# Side-chain replacements in a nanobody against citrate lyase acyl carrier protein

The starting design is a 125-residue nanobody (VHH) modelled against a bacterial citrate lyase acyl carrier protein, lying mainly across the target's strands. All structures and effects on binding described here come from computation, and none has been measured.

Target sequence: MNIKKQAISGTLLSNDCLVAIEPGDGDIEIQIESIVKDAFGDQIEKAIREKLSEMNIVSCRVKIEDKGALDCTIKARVEVAVNRSYE

Starting design: QVQLVESGGGLVQTGGSLRLSCAASGRTLDDYIVGWFRQAPGKEREFVSSIIVGNGWTFYANSVKGRFTISRDNAKNTVYLQMNSLKAEDTAVYYCAAIELEIVARGSFGKYAYWGQGTQVTVSS

In silico complex, binder last:
């Protein structure tokens, strides 16, 4: 599956995250902005990569601004953004 | 309602630069995504660049990455498109458009609600 266009999901409210996805250049690049990045940046990246793998995405650029989202929320926002990118 | 007015278009030689402005009135752009689109004669309108004004995230079409820079000036309620290294294929009418971030977050991305009237950019040899 290939990302065809830019798409966005989520909010910047507490305990949520904003996720943007766009087409990549043959790999997955992830940019993380989080107030807890030093402590949880690896977990955030892992959640994003796990969801992208589940959806068979091998090329995209992802940006996330995390306001303290749970891993399940991060994964849900990624999935919605991917689904919107196919329209 | 927000009203958008583009300016800064004109005639420029290949390799030159222009800065387009998108001035907004009626509402501040803080809660908006602002995008630039362009349409050349006989072609469909295409995405150029966008910015989520509230957090400063920027996005670019592959054809303009490295040459164009989108930015904002919140004090002037204005978004800019700096276009460098212009090519003949950049010739088009450039439109600025806006949509509330909340609407996009609920799944309406791709239908910008507010549009300017456009500004012509012509790149000649």
């Amino acid at each position: 599956m290939n990302i065809k266009k830019q798409a966005i999901s989520g909010t910047l409210l507490s305990n949520d995250c904003l996720v943007a996805i766009e087409p990549g250049d043959g790999d997955i690049e992830i940019q993380i902005e989080s107030i807890v990045k030093d402590a949880f940046g690896d977990q955030i990246e892992k959640a994003i990569r796990e969801k992208l793998s589940e959806m068979n995405i091998v090329s995209c650029r992802v940006k996330i601004e995390d306001k303290g989202a749970l891993d399940c929320t991060i994964k849900a926002r990624v999935e919605v953004a991917v689904n919107r990118s196919y329209e | 309602q927000v009203q958008l007015v583009e300016s800064g278009g004109g005639l420029v030689q290949t390799g030159g630069s222009l800065r387009l402005s998108c001035a907004a009135s009626g509402r501040t752009l803080d809660d908006y995504i602002v995008g630039w689109f362009r349409q050349a004669p006989g072609k469909e309108r295409e995405f150029v660049s966008s910015i989520i004004v509230g957090n400063g995230w920027t996005f670019y079409a592959n054809s303009v990455k490295g040459r164009f820079t989108i930015s904002r000036d919140n004090a002037k309620n204005t978004v800019y498109l700096q276009m460098n290294s212009l090519k003949a294929e950049d010739t088009a009418v450039y439109y600025c458009a806006a949509i509330e971030l909340e609407i996009v977050a609920r799944g309406s991305f791709g239908k910008y609600a507010y549009w300017g009237q456009g500004t012509q950019v012509t790149v000649s040899s």

Numbering is sequential along each chain and follows no antibody scheme. In the binder's CDR2, W57 lies against target L18, A20, K63, I64 and E65 and hydrogen-bonds to target E33. Nearby, I52 meets target I8, F59 rests on target Q6 and A20, and N55 and T58 hydrogen-bond to target E65 and K63, respectively. CDR3 covers target Q6 to G10 and L18 and reaches the helical target residue R84, while framework F47 touches target Q6.

Each round changes the binder and is compared with the incumbent, the best design up to that point.

## Round 1

The replacements are W to I at position 57, F to L at position 59 and F to G at position 109. W57 spans the target's strands, F59 covers target Q6 and A20, and F109 contacts target Q6 and A7.

Computed binding goes down sharply, and no reliable pose emerges. Losing these rings together probably removes too much packing surface, and isoleucine cannot donate tryptophan's hydrogen bond.

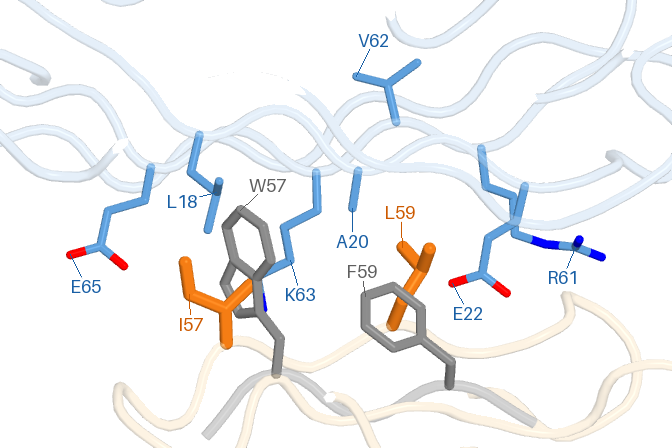
W to I at position 57 and F to L at position 59 near target L18, A20, K63 and E65, with old side chains gray, new ones orange and target residues blue. These views use one predicted model apiece and draw its polar contacts as dashes; the text follows the consensus of the predictions, so the two can differ.

## Round 2

CDR3 receives A to T at position 105, R to G at position 106 and S to D at position 108. A105 sits on target G10 and makes a backbone hydrogen bond to target R84. R106 grazes that arginine, and S108 has no lasting contact.

The set is predicted to be neutral, so the incumbent stays. T105 keeps the hydrogen bond but loses the packing, D108 finds no partner, and F59 gains target E22. A backbone bond can plausibly survive a modest side-chain change.

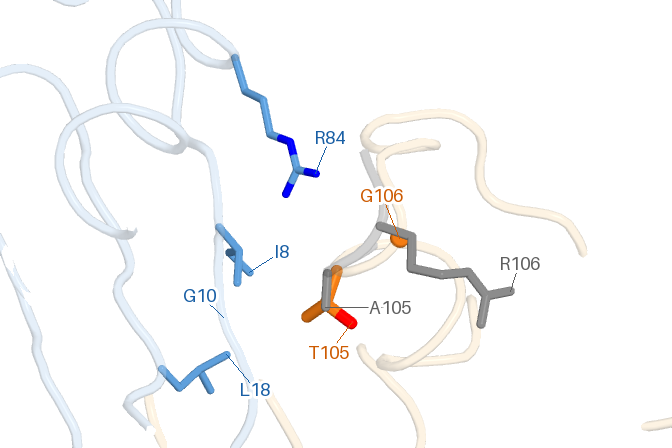
A to T at position 105 and R to G at position 106, with target G10 and R84.

## Round 3

R to G at position 106 is paired with S to Y at position 108. The arginine only brushes target R84, and the serine has no regular partner.

Computed binding is essentially unchanged, and neither replacement is kept. G106 and Y108 both skim target R84, and F59 again reaches target E22. The long side chain at 106 appears to contribute little.

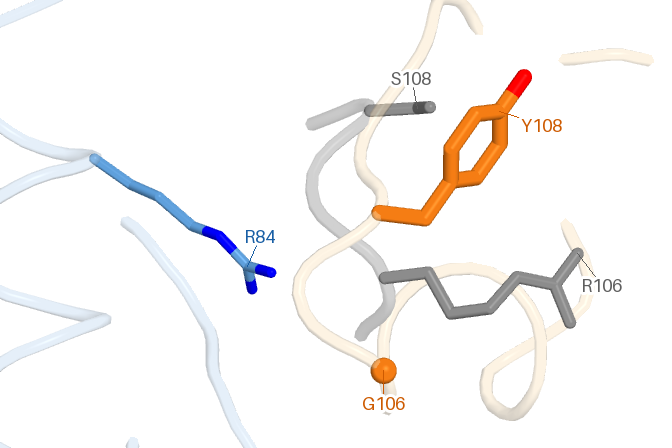
R to G at position 106 and S to Y at position 108, beside target R84.

## Round 4

This round makes F to Q at position 59, L to D at position 101 and F to S at position 109. The original residues lie against target Q6 and A20, target L18, and target Q6 and A7, respectively.

The variant is a far poorer predicted binder and cannot be placed with confidence. Each replacement puts a polar group where a hydrophobic one was packed, and a carboxylate would be an especially awkward neighbor for target L18.

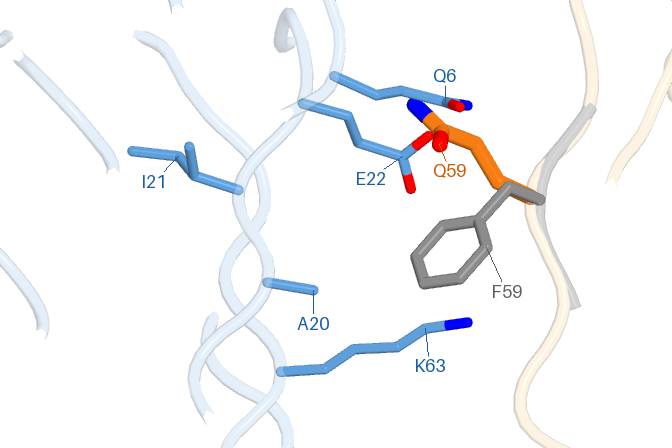
F to Q at position 59 near target Q6, A20 and E22, with the variant laid onto the earlier pose.

## Round 5

The replacements are I to W at position 33 in CDR1, I to V at position 52 and F to T at position 109. I33 lightly touches target I8, I52 packs against it, and F109 covers target Q6 and A7.

The predicted effect is negative, and the pose is uncertain. Tryptophan may crowd the area around target I8 while the smaller residues leave gaps, but these effects cannot be separated.

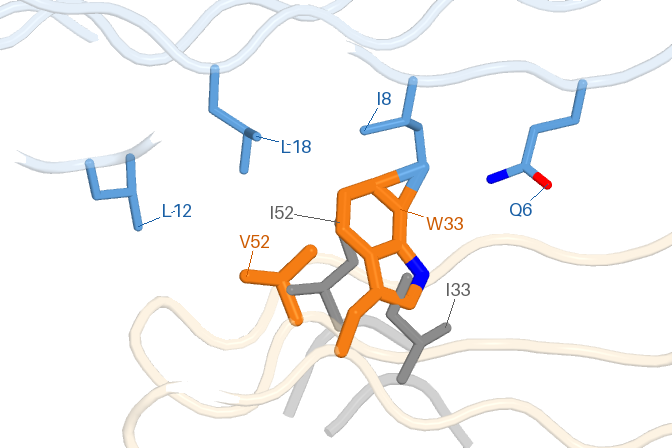
I to W at position 33 and I to V at position 52, with target I8, L12 and L18.

## Round 6

A to S at position 105 accompanies S to Y at position 108. The alanine contacts target G10 and R84, whereas the serine has no stable contact.

The pair is expected neither to help nor to hurt, and the starting design remains the incumbent. S105 hydrogen-bonds to the backbone of target G10 in place of alanine's contacts, perhaps an even trade. Y108 stays unengaged, and F59 picks up target E22.

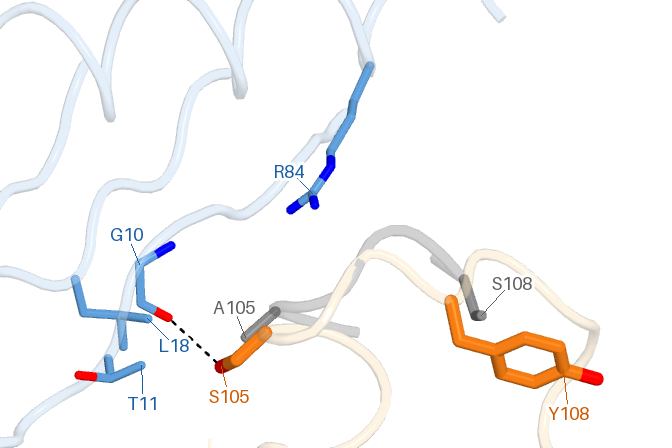
A to S at position 105 and S to Y at position 108, with target G10, T11 and R84.

## Round 7

G to A at position 54 joins A to S at position 105 and S to Y at position 108. G54, in CDR2, and S108 lack steady contacts, while A105 meets target G10 and R84.

This combination is predicted to be beneficial and becomes the incumbent. The new contacts match round 6, except that A54 grazes target L12. Comparing the two rounds points to A54 as the helpful replacement in this background. Its methyl group may add a little hydrophobic contact or stiffen the loop.

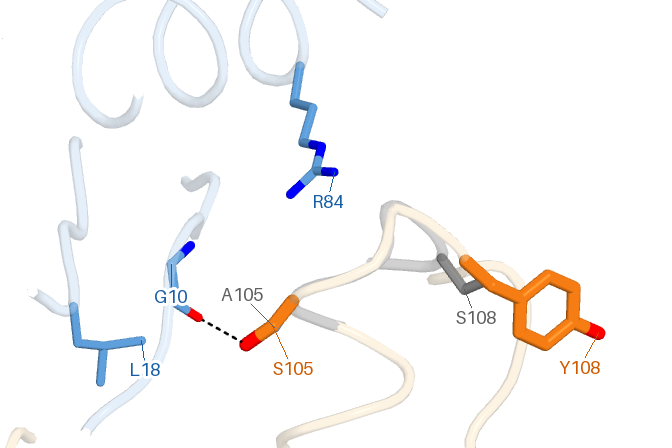
A to S at position 105 and S to Y at position 108, near target G10, L18 and R84.

## Round 8

The incumbent receives I to F at position 52, N to S at position 55 and G to K at position 107. I52 rests on target I8, N55 hydrogen-bonds to target E65, and G107 lies at the edge of target R84.

The predicted effect is strongly negative, with no dependable pose. Phenylalanine may be too bulky, serine may fall short of the glutamate, and lysine brings positive charge near an arginine.

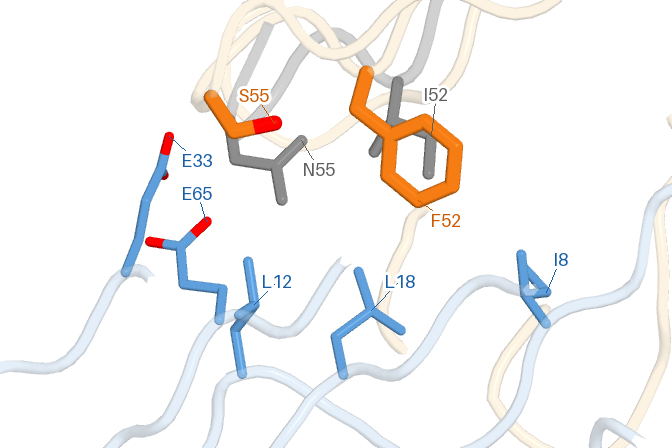
I to F at position 52 and N to S at position 55, with target I8, L12, E33 and E65.

## Round 9

The replacements are F to L at position 59, L to G at position 101 and G to N at position 107. F59 now covers target Q6, A20 and E22, L101 meets target L18, and G107 brushes target R84.

These are expected to hurt badly, and the binder has no well-defined placement. Reduced hydrophobic coverage is a likely cause, although losing glycine's flexibility at 107 could also matter.

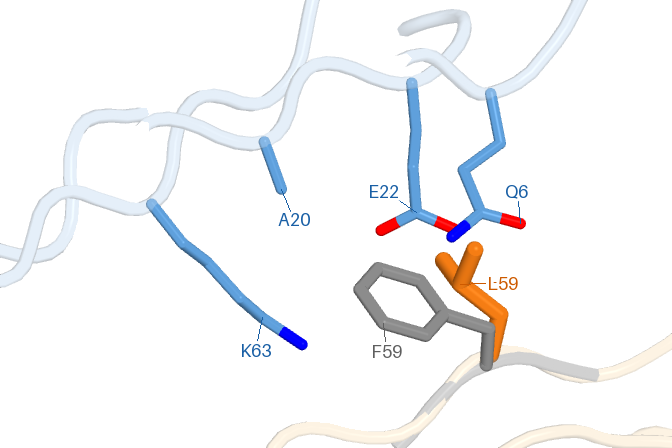
F to L at position 59 near target Q6, A20 and E22, with the variant superimposed on the earlier pose.

## Round 10

CDR3 receives E to L at position 100 and K to D at position 111. Neither original residue touches the target consistently.

Computed binding goes up, and both replacements enter the incumbent. The new side chains also stay clear of the target. Elsewhere, R106 gains a backbone hydrogen bond to target R84, and I52 loses its packing on target I8. The contacts do not readily explain the gain, which may reflect a change in loop shape.

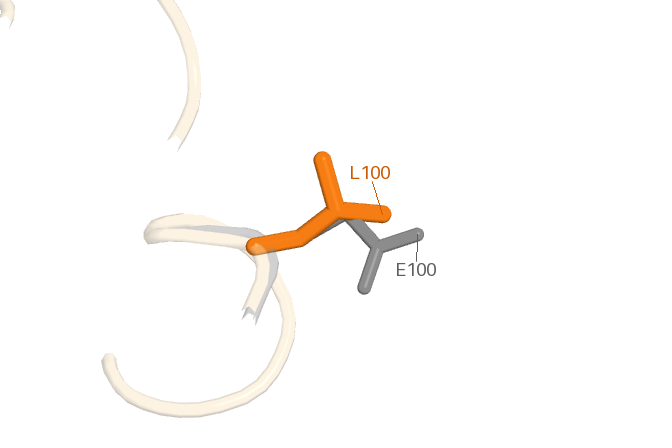
E to L at position 100, with no target residue close enough to be drawn.

## Round 11

R to G at position 106 is combined with F to K at position 109. At this stage, R106 has its backbone hydrogen bond to target R84, and F109 lies against that same residue.

The variant is a better predicted binder and takes over as incumbent. G106 preserves the bond, which needs no side chain. K109 hydrogen-bonds to the backbone of target E87, though it sits near the like charge of target K5. L101 gains packing on target L18, and S105 on target S9. These additions may outweigh the repulsion, but neither replacement can be credited alone.

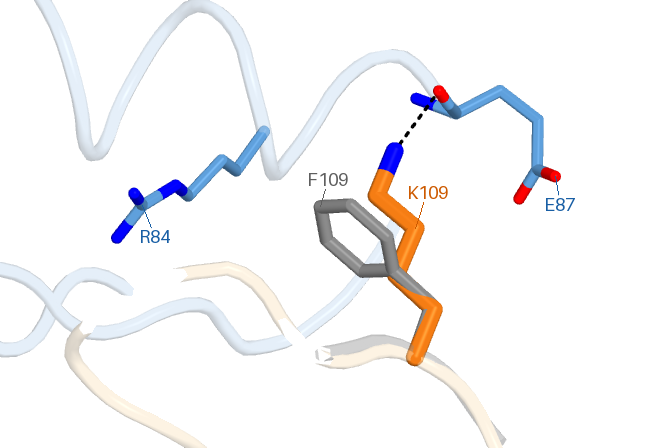
F to K at position 109, with target R84 and E87.

## Round 12

This round makes T to F at position 58, G to Q at position 106 and G to A at position 107. T58 now only skims target K63, G106 has the backbone bond to target R84, and G107 grazes that arginine.

The set is predicted to be highly deleterious. F58 and A107 make only marginal contact, and Q106 loses the bond, merely brushing target T11 and R84. Arginine supported that bond earlier, so glycine is not essential at 106. Replacing both adjacent glycines may instead distort the loop.

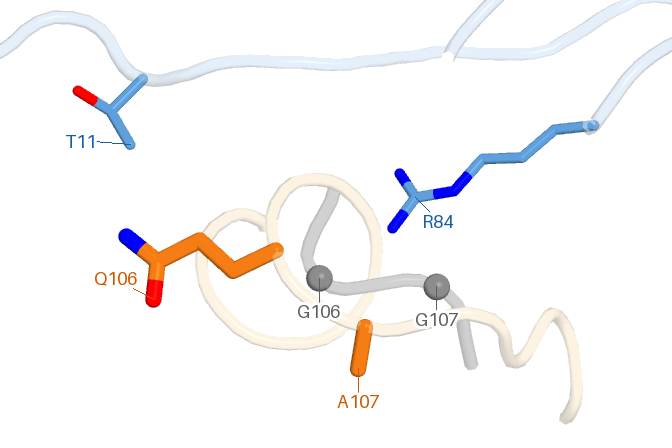
G to Q at position 106 and G to A at position 107, with target T11 and R84.

## Round 13

The replacements are D to R at position 30, I to R at position 103 and K to F at position 109. D30, in CDR1, and I103 have no persistent contacts. K109 bonds to the backbone of target E87 and lies near target K5.

The predicted effect is positive, and all three are carried forward. The pose shifts, placing F109 on target A7 and I8, while neither arginine engages the target. I52 and F59 gain packing on target I8, and N55 on target L12. In exchange, W57, F59 and S105 lose target V19, E22 and S9, respectively. Better burial of target I8 and relief of the lysine repulsion are plausible reasons, though the arginines could contribute indirectly.

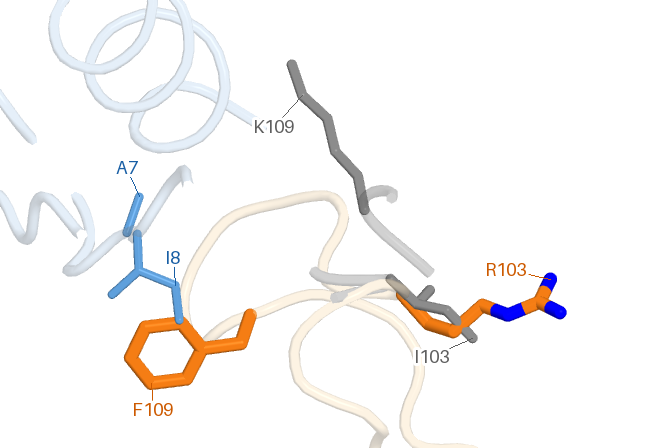
K to F at position 109 and I to R at position 103 near target A7 and I8, with the old binder laid onto the new pose.

## Round 14

CDR3 receives L to K at position 101, V to T at position 104 and S to T at position 105. L101 contacts target L18. V104 rests on target I8 and has a backbone bond to target R84, and S105 grazes target R84 and E87.

Computed binding falls steeply. K101 packs against target L12 instead of L18, and I52 loses target I8. T104 retains valine's contacts, while T105 and T58 gain backbone bonds to target R84 and K63, respectively. The extra bonds apparently cannot compensate for more polar coverage of the hydrophobic patch.

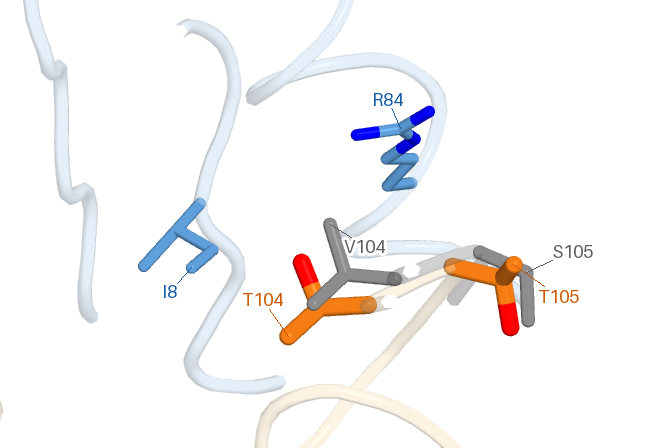
V to T at position 104 and S to T at position 105, with target I8 and R84.

## Round 15

F to D at position 59 is paired with Y to R at position 108. F59 covers target Q6, I8 and A20. In the current pose, Y108 lies along target K5 and Q6 and shares a backbone-to-backbone hydrogen bond with the latter.

The result is a much poorer predicted binder. D59 keeps only target Q6, and R108 makes just glancing contact. T58 gains a backbone bond to target Q6, but Y60 loses its own, G107 loses its bond to target R84, and F109 leaves target A7. Aspartate probably suits the nonpolar surface poorly, and arginine may be repelled by target K5.

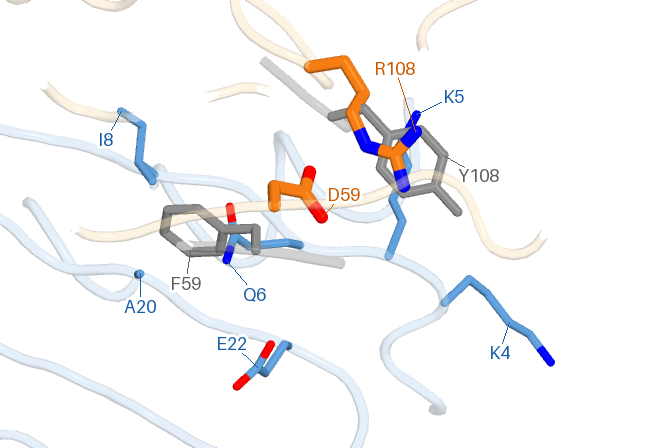
F to D at position 59 and Y to R at position 108, with target K5, Q6, I8 and A20.

## Round 16

The replacements are F to Q at position 59, L to I at position 101 and S to L at position 105. F59 sits on target Q6, I8 and A20, L101 meets target L18, and S105 skims target R84 and E87.

The set is expected to hurt severely and yields no trustworthy pose. Loss of the ring at 59 is a recurring suspect, but altered branching at 101 or bulk at 105 could also disturb the fit.

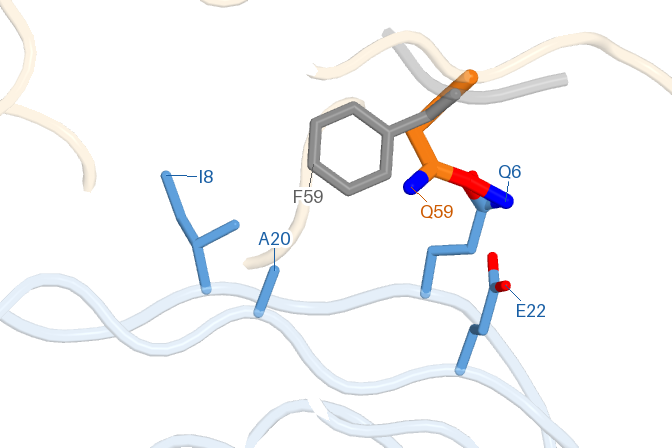
F to Q at position 59, with target Q6, I8, A20 and E22.

## The resulting design

The round 13 incumbent is the best overall, a far better predicted binder than the start, with a confidently modelled interface. It carries R30, A54, L100, R103, S105, G106, Y108 and D111, and position 109 has returned to phenylalanine.

Final design: QVQLVESGGGLVQTGGSLRLSCAASGRTLRDYIVGWFRQAPGKEREFVSSIIVANGWTFYANSVKGRFTISRDNAKNTVYLQMNSLKAEDTAVYYCAAILLERVSGGYFGDYAYWGQGTQVTVSS

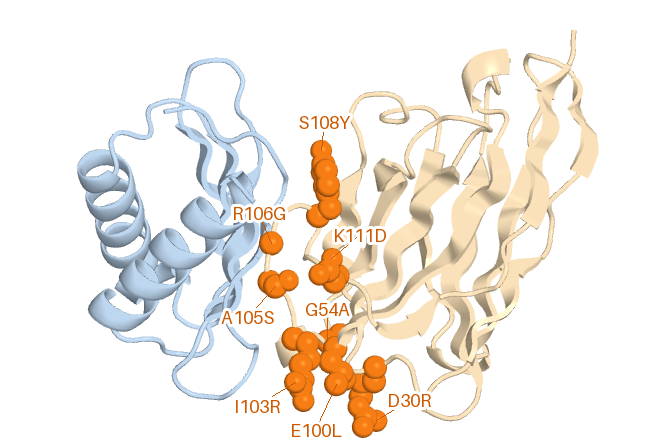
The final complex, with the target pale blue, the binder pale orange and side chains that differ from the start as orange spheres.

## What the predictions favor

The predictions favor hydrophobic coverage of target A7, I8, L18 and A20, supplied by the binder's aromatic W57, F59 and F109 and aliphatic I52, L101 and V104. Polar contacts border this patch. The binder's W57 and N55 hydrogen-bond to target E33 and E65, its Y60 and Y108 make backbone bonds to target Q6, and its V104 and G107 do so to target R84. Tyrosine at 108 also packs along target K5, and small residues suit 54 and 105 to 107.

The predictions argue against smaller or polar residues at 59 and against replacing L101 or G107. Every such variant is a much poorer predicted binder, though each also carries other replacements. Position 109 is more adaptable, since lysine there is part of one predicted gain. Extra hydrogen bonds do not appear worth the loss of hydrophobic packing, whereas positions without target contact, such as 30, 100, 103 and 111, are worth varying.